# Nanobody mutations against a DUF4296 domain-containing protein

The target was a DUF4296 domain-containing protein from a Lentimicrobiaceae bacterium.

Target sequence: MEIKRLKILALTVLLFLMSCDNNSKEKTTVPSVVLTEKQMVDIITDVQIIEQAINYRRGKNIKITNLKTKGFDAVFDHYGITDSIFLENLDYYNSNPVLMKSIMDSVNVYFKSMKNTEEMK

Starting nanobody, numbered sequentially like the target: EVKLVESGGGLVQPGGSLRLSCAASGSTFSKLLIGWYRQTPGKQRDLVADILPGGTTNYGDSVKGRFTISRDNTKNTVYLQMNSLKPEDTAVYYCYGARSDDDDYWGQGTQVTVSS

Structure prediction before any mutation:
Amino acid sequence: MEIKRLKILALTVLLFLMSCDNNSKEKTTVPSVVLTEKQMVDIITDVQIIEQAINYRRGKNIKITNLKTKGFDAVFDHYGITDSIFLENLDYYNSNPVLMKSIMDSVNVYFKSMKNTEEMK
Amino acid sequence: EVKLVESGGGLVQPGGSLRLSCAASGSTFSKLLIGWYRQTPGKQRDLVADILPGGTTNYGDSVKGRFTISRDNTKNTVYLQMNSLKPEDTAVYYCYGARSDDDDYWGQGTQVTVSS
């Protein structure tokens, strides 16, 4: 439960930072279900939205237990995958820096567009 | 600024139904995590339901199967259909929206009272 969420959080943040790493020779197991780059962008975006919501609400008089325990699984259920399949794909794309950079650039465009729309009001 | 305005609260008998609406002003509606929290006096705000931009929904354990959240991007509105209402659903229901790196957006709250 918390270990799955912590693993997903740590892997996502670590992979985000490591996308600047050019170590592409690392051998990685091909996932049992290979997700497209578009699917990876959508799922990572949703995971990061949940992370931001948890982080902002920490220390406020707001119960965050459901987000912590069920939020990530709800994302995976929506896309018809398991957390294991998602983690396999993170490992796979992390070993391909060009693909991982493309994914993370698209995720960042989403969050930048959200911020720009807010400022334009 | 995103502004959230709730409507649809009120008094209803046990077993009844109620539909809450949350209208969002601003151009970022389609990119927000939006949903509902509820609060009774002396307790933390607790998740009722939320919906992600991609369509993923989350429900609190006590409402799953009875409540349905949906969004209408053409009206910048999120709906909470509440069926089979119970006295323990009595609370102030707050519309909630999340954005990156900043405070969440909260409505003023709408009272739902389930009583005979």

All structures and binding effects described here were predicted rather than measured.

## Round 1: p.Gly54Val

The p.Gly54Val mutant showed diminished predicted binding relative to the starting nanobody, the initial reference. Valine adds a branched side chain to CDR2 and restricts the backbone. Neither design had a reliable pose, so contacts could not explain the loss.

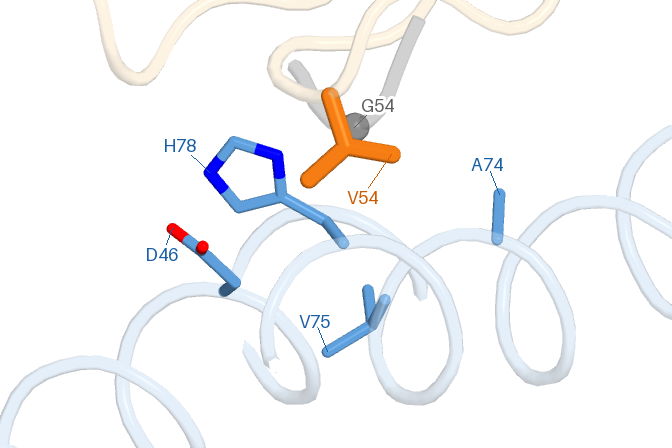
p.Gly54Val (old side chain gray, new orange) with target Asp46, Ala74, Val75 and His78 (blue), the old binder superposed on the new pose. Only one of the repeated predictions is pictured each time, with dashes for its possible hydrogen bonds; the discussion ignores those that don't recur across predictions.

## Round 2: p.Asp50Lys + p.Pro53Trp

The predicted effect of p.Asp50Lys + p.Pro53Trp on binding was unfavorable. The pair reversed a charge in CDR2 and replaced a rigid proline with a bulky aromatic residue. The pose remained uncertain, and neither mutation could be singled out.

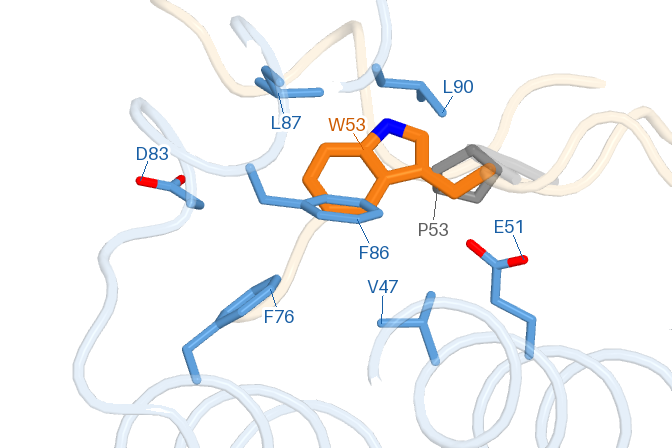
p.Pro53Trp with target Val47, Phe76 and Phe86, the old binder superposed on the new pose.

## Round 3: p.Ser27Asn

The nanobody carrying p.Ser27Asn was predicted to bind about as strongly as the reference. One small polar CDR1 residue replaced another, and no dependable interface emerged. The mutation was not kept.

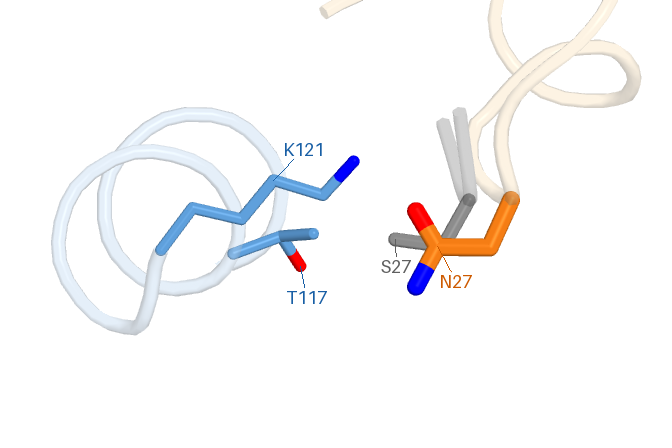
p.Ser27Asn with target Thr117 and Lys121.

## Round 4: p.Leu32Met + p.Asp103Asn

With p.Leu32Met + p.Asp103Asn, predicted binding held roughly steady. The first kept a hydrophobic side chain in CDR1, and the second removed a negative charge from CDR3. Placement on the target stayed unresolved, and neither was retained.

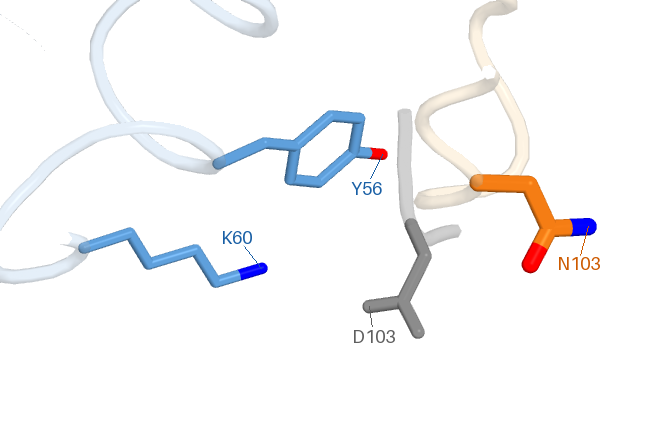
p.Asp103Asn with target Tyr56 and Lys60.

## Round 5: p.Gly54Ser + p.Thr56Asn

In the p.Gly54Ser + p.Thr56Asn mutant, modelled binding was diminished. Both CDR2 mutations were polar, and there were no trustworthy contacts to interpret. Together with round 1, this hinted that the loop preferred glycine at position 54, although the asparagine could also have been responsible.

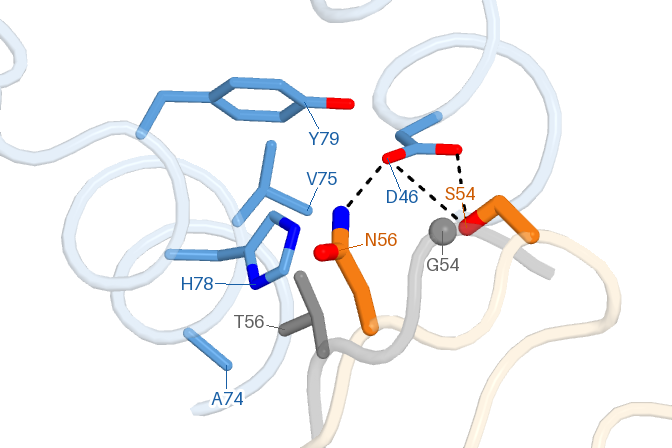
p.Gly54Ser + p.Thr56Asn with target Asp46, Ala74, Val75, His78 and Tyr79.

## Round 6: p.Thr28Ser + p.Leu52Arg

The pair p.Thr28Ser + p.Leu52Arg had an unfavorable effect on computed binding. It removed a methyl group from CDR1 and exchanged a hydrophobic CDR2 residue for a long, charged one. Without a credible pose, the cause remained open.

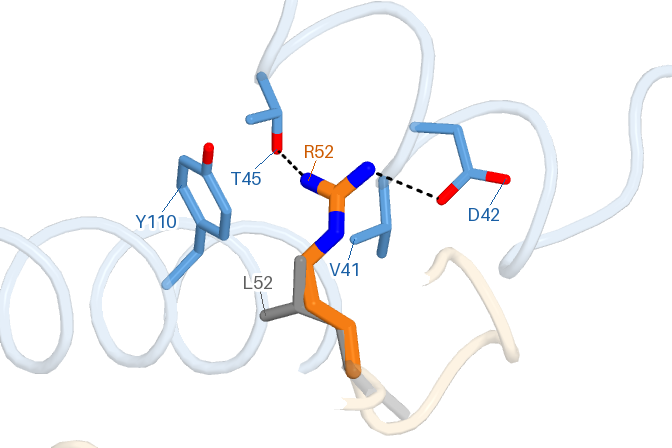
p.Leu52Arg with target Val41, Asp42, Thr45 and Tyr110, the old binder superposed on the new pose.

## Round 7: p.Ser27Ile

The p.Ser27Ile variant was expected to bind about as well as the reference. Its pose was also uncertain. This CDR1 position appeared indifferent to a polar or a hydrophobic replacement, and serine stayed.

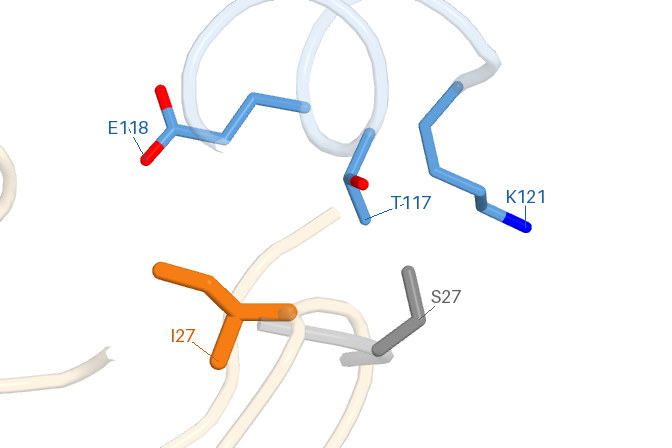
p.Ser27Ile with target Thr117, Glu118 and Lys121.

## Round 8: p.Leu52Ile

With p.Leu52Ile, predicted binding weakened. Isoleucine matches leucine in size and hydrophobicity but branches closer to the backbone. Shape may therefore have mattered at this CDR2 position, though no reliable pose supported that inference.

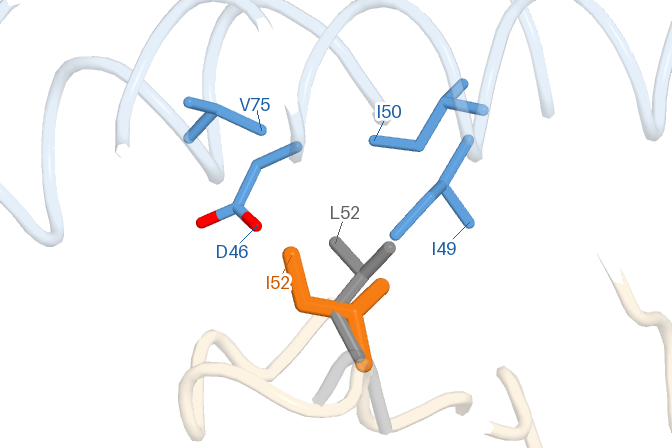
p.Leu52Ile with target Asp46, Ile49, Ile50 and Val75.

## Round 9: p.Pro53Glu + p.Tyr59Pro

The p.Pro53Glu + p.Tyr59Pro mutant had reduced predicted binding. Removing one proline and introducing another could have disturbed the CDR2 backbone, but the complex was too uncertain to tell.

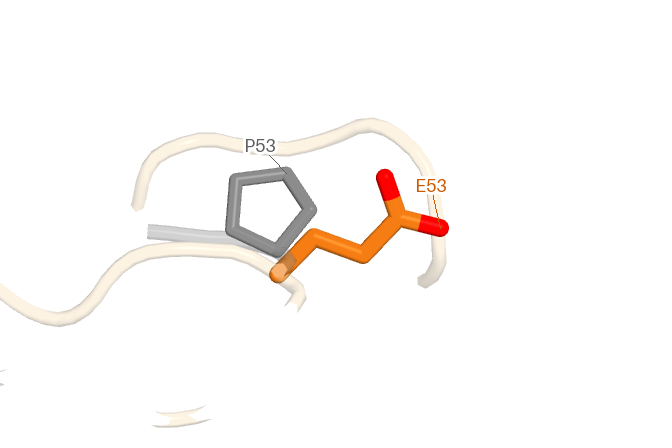
p.Pro53Glu, the old binder superposed on the new pose, with no target residue close enough to draw.

## Round 10: p.Tyr59Leu

The computed effect of p.Tyr59Leu on binding was essentially null. The aromatic ring at this CDR2 position seemed dispensable, although the pose was still unsettled. The starting nanobody remained the reference.

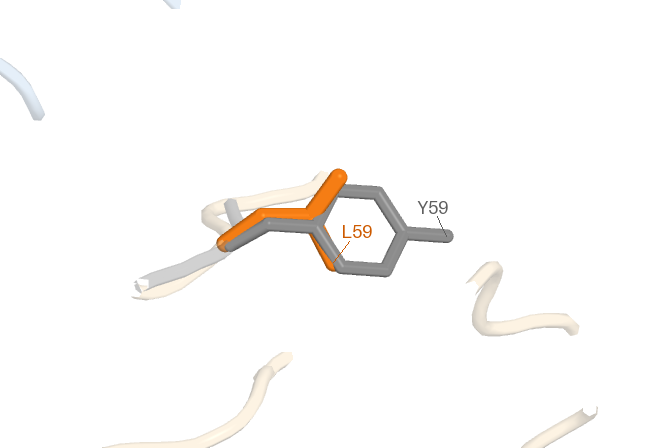
p.Tyr59Leu, with no target residue close enough to draw.

## Round 11: p.Thr28Ile

The nanobody with p.Thr28Ile was predicted to bind more strongly and became the reference. Whereas the threonine design had no dependable pose, Ile28 in CDR1 rested against target Thr117. Replacing a hydroxyl with a larger nonpolar group plausibly helped anchor the loop near the target's C-terminus.

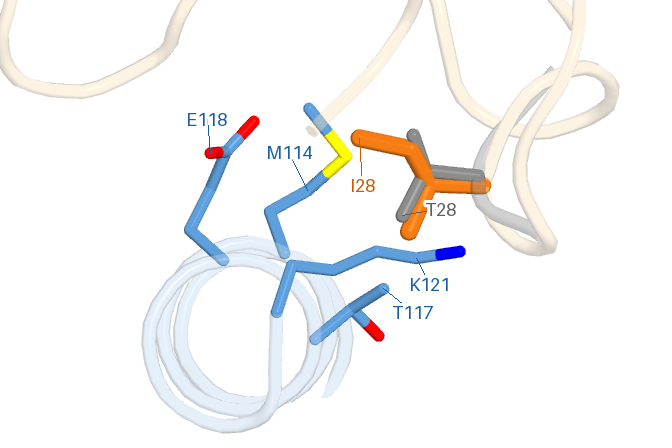
p.Thr28Ile with target Met114, Thr117, Glu118 and Lys121.

## Round 12: p.Ser27His + p.Ala98Asp

With p.Ser27His + p.Ala98Asp, modelled binding was about unchanged. In CDR1, His27 packed against target Thr117, which serine had only grazed. In CDR3, Asp98 packed against target Ala53, whereas alanine had lightly brushed Ala53 and Arg57. Binder Ser100 gained a hydrogen bond to target Glu118, and binder Asp104 a salt bridge to target Lys60. The cost of shielding the new polar groups from water may have offset these contacts. The pair was dropped.

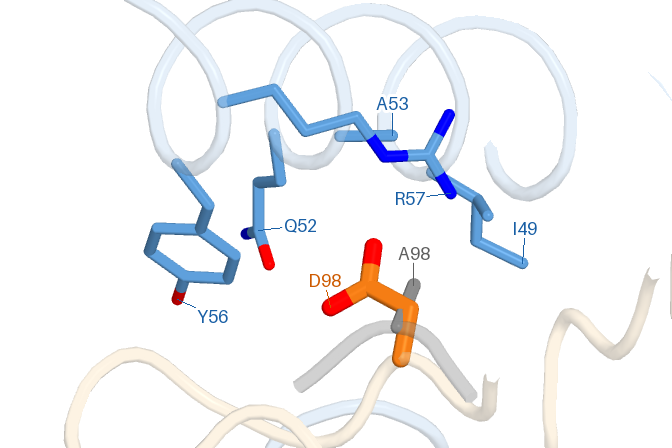
p.Ala98Asp with target Ile49, Gln52, Ala53, Tyr56 and Arg57.

## Round 13: p.Gly26Leu

The p.Gly26Leu mutant showed enhanced predicted binding and became the reference. Neither glycine nor leucine at this CDR1 position touched the target consistently, so contacts did not explain the gain. Reduced loop flexibility was one possible cause.

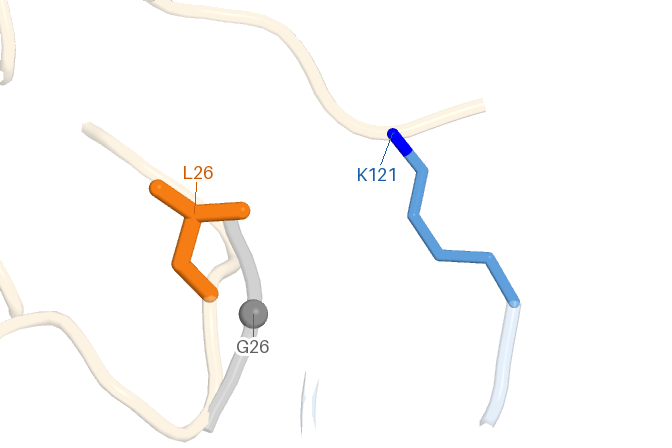
p.Gly26Leu with target Lys121.

## Round 14: p.Tyr96Met

The predicted effect of p.Tyr96Met on binding was favorable, and it was carried forward. At the base of CDR3, both tyrosine and methionine packed against target Arg57. New contacts appeared in the framework: binder Gln44 met target Ile62, and binder Arg45 formed a backbone-to-backbone hydrogen bond with target Asn61. The slimmer, more flexible methionine may have let the framework settle against this target loop.

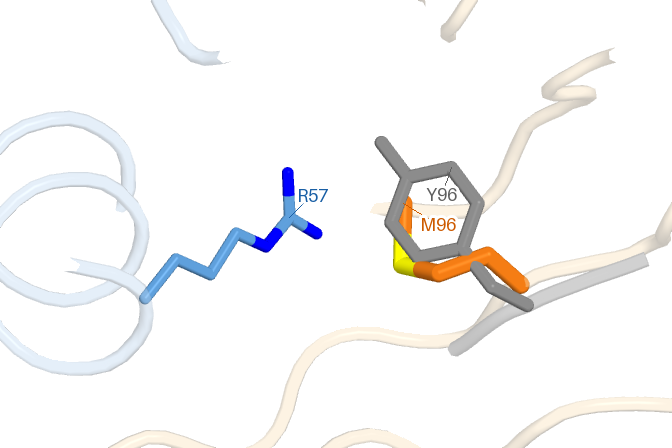
p.Tyr96Met with target Arg57.

## Round 15: p.Asn58Ile + p.Asp102Ser

The p.Asn58Ile + p.Asp102Ser variant was computed to bind more strongly, and both mutations were kept. In CDR2, Asn58 had hydrogen-bonded to target Asn66 and packed against Ala74, whereas Ile58 lay against target Lys70 and Gly71. Position 102 in CDR3 only skimmed target Tyr56 before and after.

Binder Leu47 shifted from target Asn66 to Leu67, and binder Arg99 gained contact with target Glu118. Binder Asp46 lost its packing and salt bridge with target Lys63. Nonpolar packing along the helix may have outweighed the lost polar bonds, but neither mutation was tested alone.

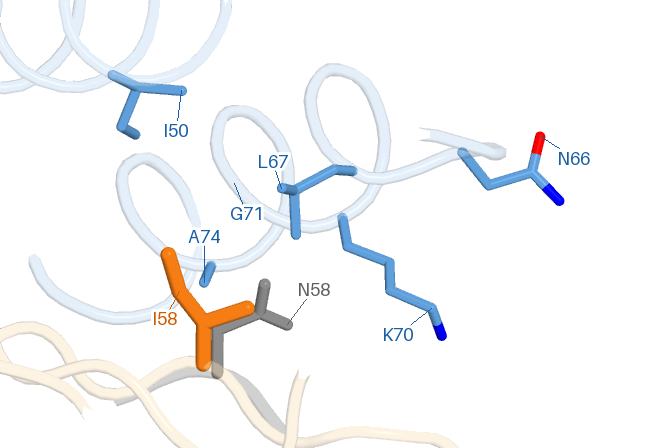
p.Asn58Ile with target Ile50, Asn66, Leu67, Lys70, Gly71 and Ala74.

## Round 16: p.Thr56Trp + p.Tyr105Asp

With p.Thr56Trp + p.Tyr105Asp, predicted binding weakened sharply, and the pair was discarded. In CDR2, Trp56 kept threonine's contacts with target Ala74, Val75 and His78 and also reached target Asp46 and Tyr79. In CDR3, Asp105 made no consistent contact, where tyrosine had grazed target Glu118.

Binder Ala98 gained packing against target Ala53, but binder Gly54 lost its backbone hydrogen bond to target His78, and binder Arg99 left target Glu118. The large indole may have displaced CDR2, or the added negative charge may have unsettled CDR3.

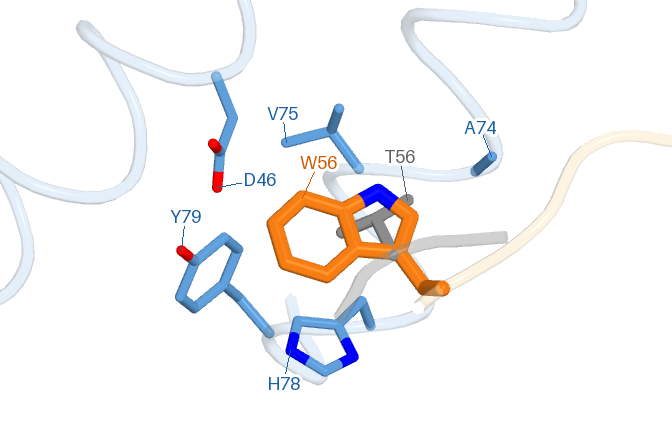
p.Thr56Trp with target Asp46, Ala74, Val75, His78 and Tyr79.

## Round 17: p.Ile34Met

In the p.Ile34Met mutant, predicted binding was roughly preserved. Neither side chain at this CDR1 position made steady target contact. Binder Ser100 gained packing against target Gln52, while binder Ile28 and Leu32 lost target Met114, and binder Lys31 lost target Tyr110. These shifts brought no net benefit, and the reference stood.

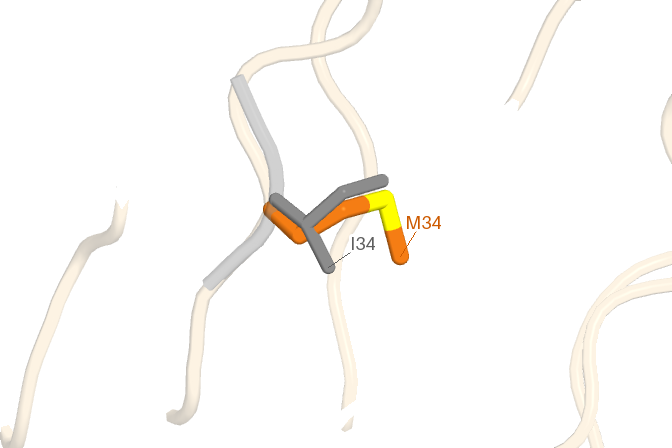
p.Ile34Met, with no target residue close enough to draw.

## Round 18: p.Ile34Met + p.Asp101Val

The combination p.Ile34Met + p.Asp101Val had a favorable effect on modelled binding and became the reference. Met34 again made no steady contact. In CDR3, Val101 kept the backbone hydrogen bond to target Tyr56 and traded aspartate's salt bridge with target Lys115 for packing against Phe111, Met114 and Lys115.

Binder Arg99 gained packing and a hydrogen bond with target Met114, the latter to its backbone, and binder Ser100 bonded to the backbone of target Ile49. Binder Lys31 lost packing against target Tyr110 and a hydrogen bond to Ser113, while binder Leu32 lost target Met114. Because p.Ile34Met alone had been neutral, valine probably drove the gain by covering a largely hydrophobic patch.

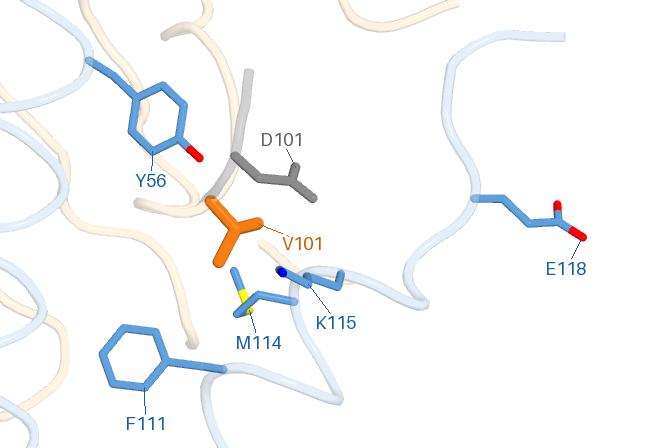
p.Asp101Val with target Tyr56, Phe111, Met114, Lys115 and Glu118.

## Round 19: p.Asp104Phe

The p.Asp104Phe variant was predicted to bind more weakly and was not kept. In CDR3, phenylalanine packed against target Ala53 and Tyr56 but gave up aspartate's salt bridge with target Arg57. Binder Gln44 lost packing against target Ile62 and Lys63, and binder Arg45 lost its backbone bond to target Asn61.

New contacts included a hydrogen bond from binder Gln44 to target Asn61, a salt bridge from binder Arg99 to target Glu118, and packing of binder Val101 against target Gln52. They apparently did not compensate, suggesting that the Arg57 charge pair helped hold this side of the interface.

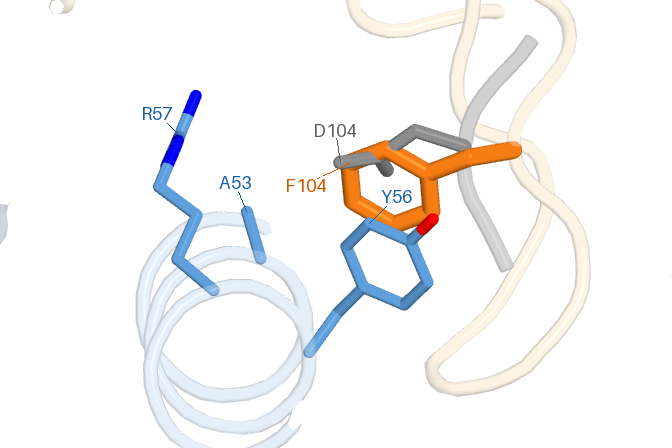
p.Asp104Phe with target Ala53, Tyr56 and Arg57.

## The resulting design

The best design came from round 18 and carried p.Gly26Leu + p.Thr28Ile + p.Ile34Met + p.Asn58Ile + p.Tyr96Met + p.Asp101Val + p.Asp102Ser. Its predicted binding was far better than that of the starting nanobody, and its interface was modelled with confidence.

Final sequence: EVKLVESGGGLVQPGGSLRLSCAASLSIFSKLLMGWYRQTPGKQRDLVADILPGGTTIYGDSVKGRFTISRDNTKNTVYLQMNSLKPEDTAVYYCMGARSVSDDYWGQGTQVTVSS

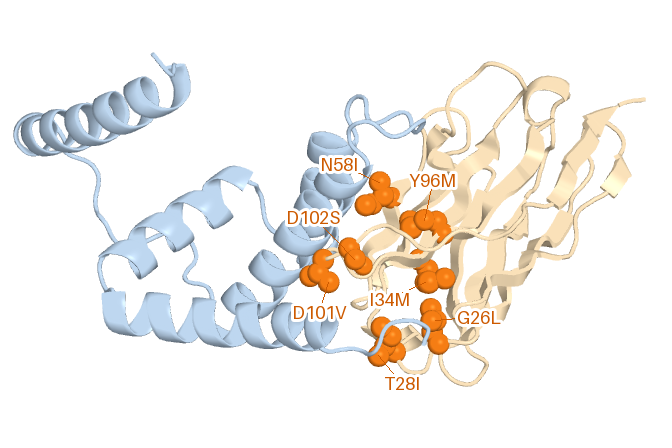
The final complex, with the target pale blue, the binder pale orange and the mutated side chains as orange spheres.

## What the target wants from a binder

The predictions favored medium-sized nonpolar side chains against the target's helices and C-terminal segment. Binder Ile28 met target Thr117, Val101 covered target Phe111, Met114 and Lys115, and Ile58 lay on target Ile50, Lys70 and Gly71. Binder Leu33, Leu52 and Pro53 shared the patch around target Ile49 and Ile50. Beside target His78, the favored arrangement was a compact Thr56 and a backbone hydrogen bond from Gly54.

Basic target residues were paired with binder aspartates: Asp104 with target Arg57, Asp103 with target Lys60, and Asp61 with target Lys70. The framework also contributed, with binder Tyr37, Gln44, Arg45 and Trp106 surrounding target Ile62. Flexible methionine was preferred to tyrosine at binder position 96.

The predictions argued against replacing binder Gly54, Leu52 or Asp104 and, less certainly because they came in pairs, against changing Pro53 or combining a bulky residue 56 with an acidic residue 105. Additional contacts alone did not ensure better predicted binding, particularly when existing backbone hydrogen bonds were lost.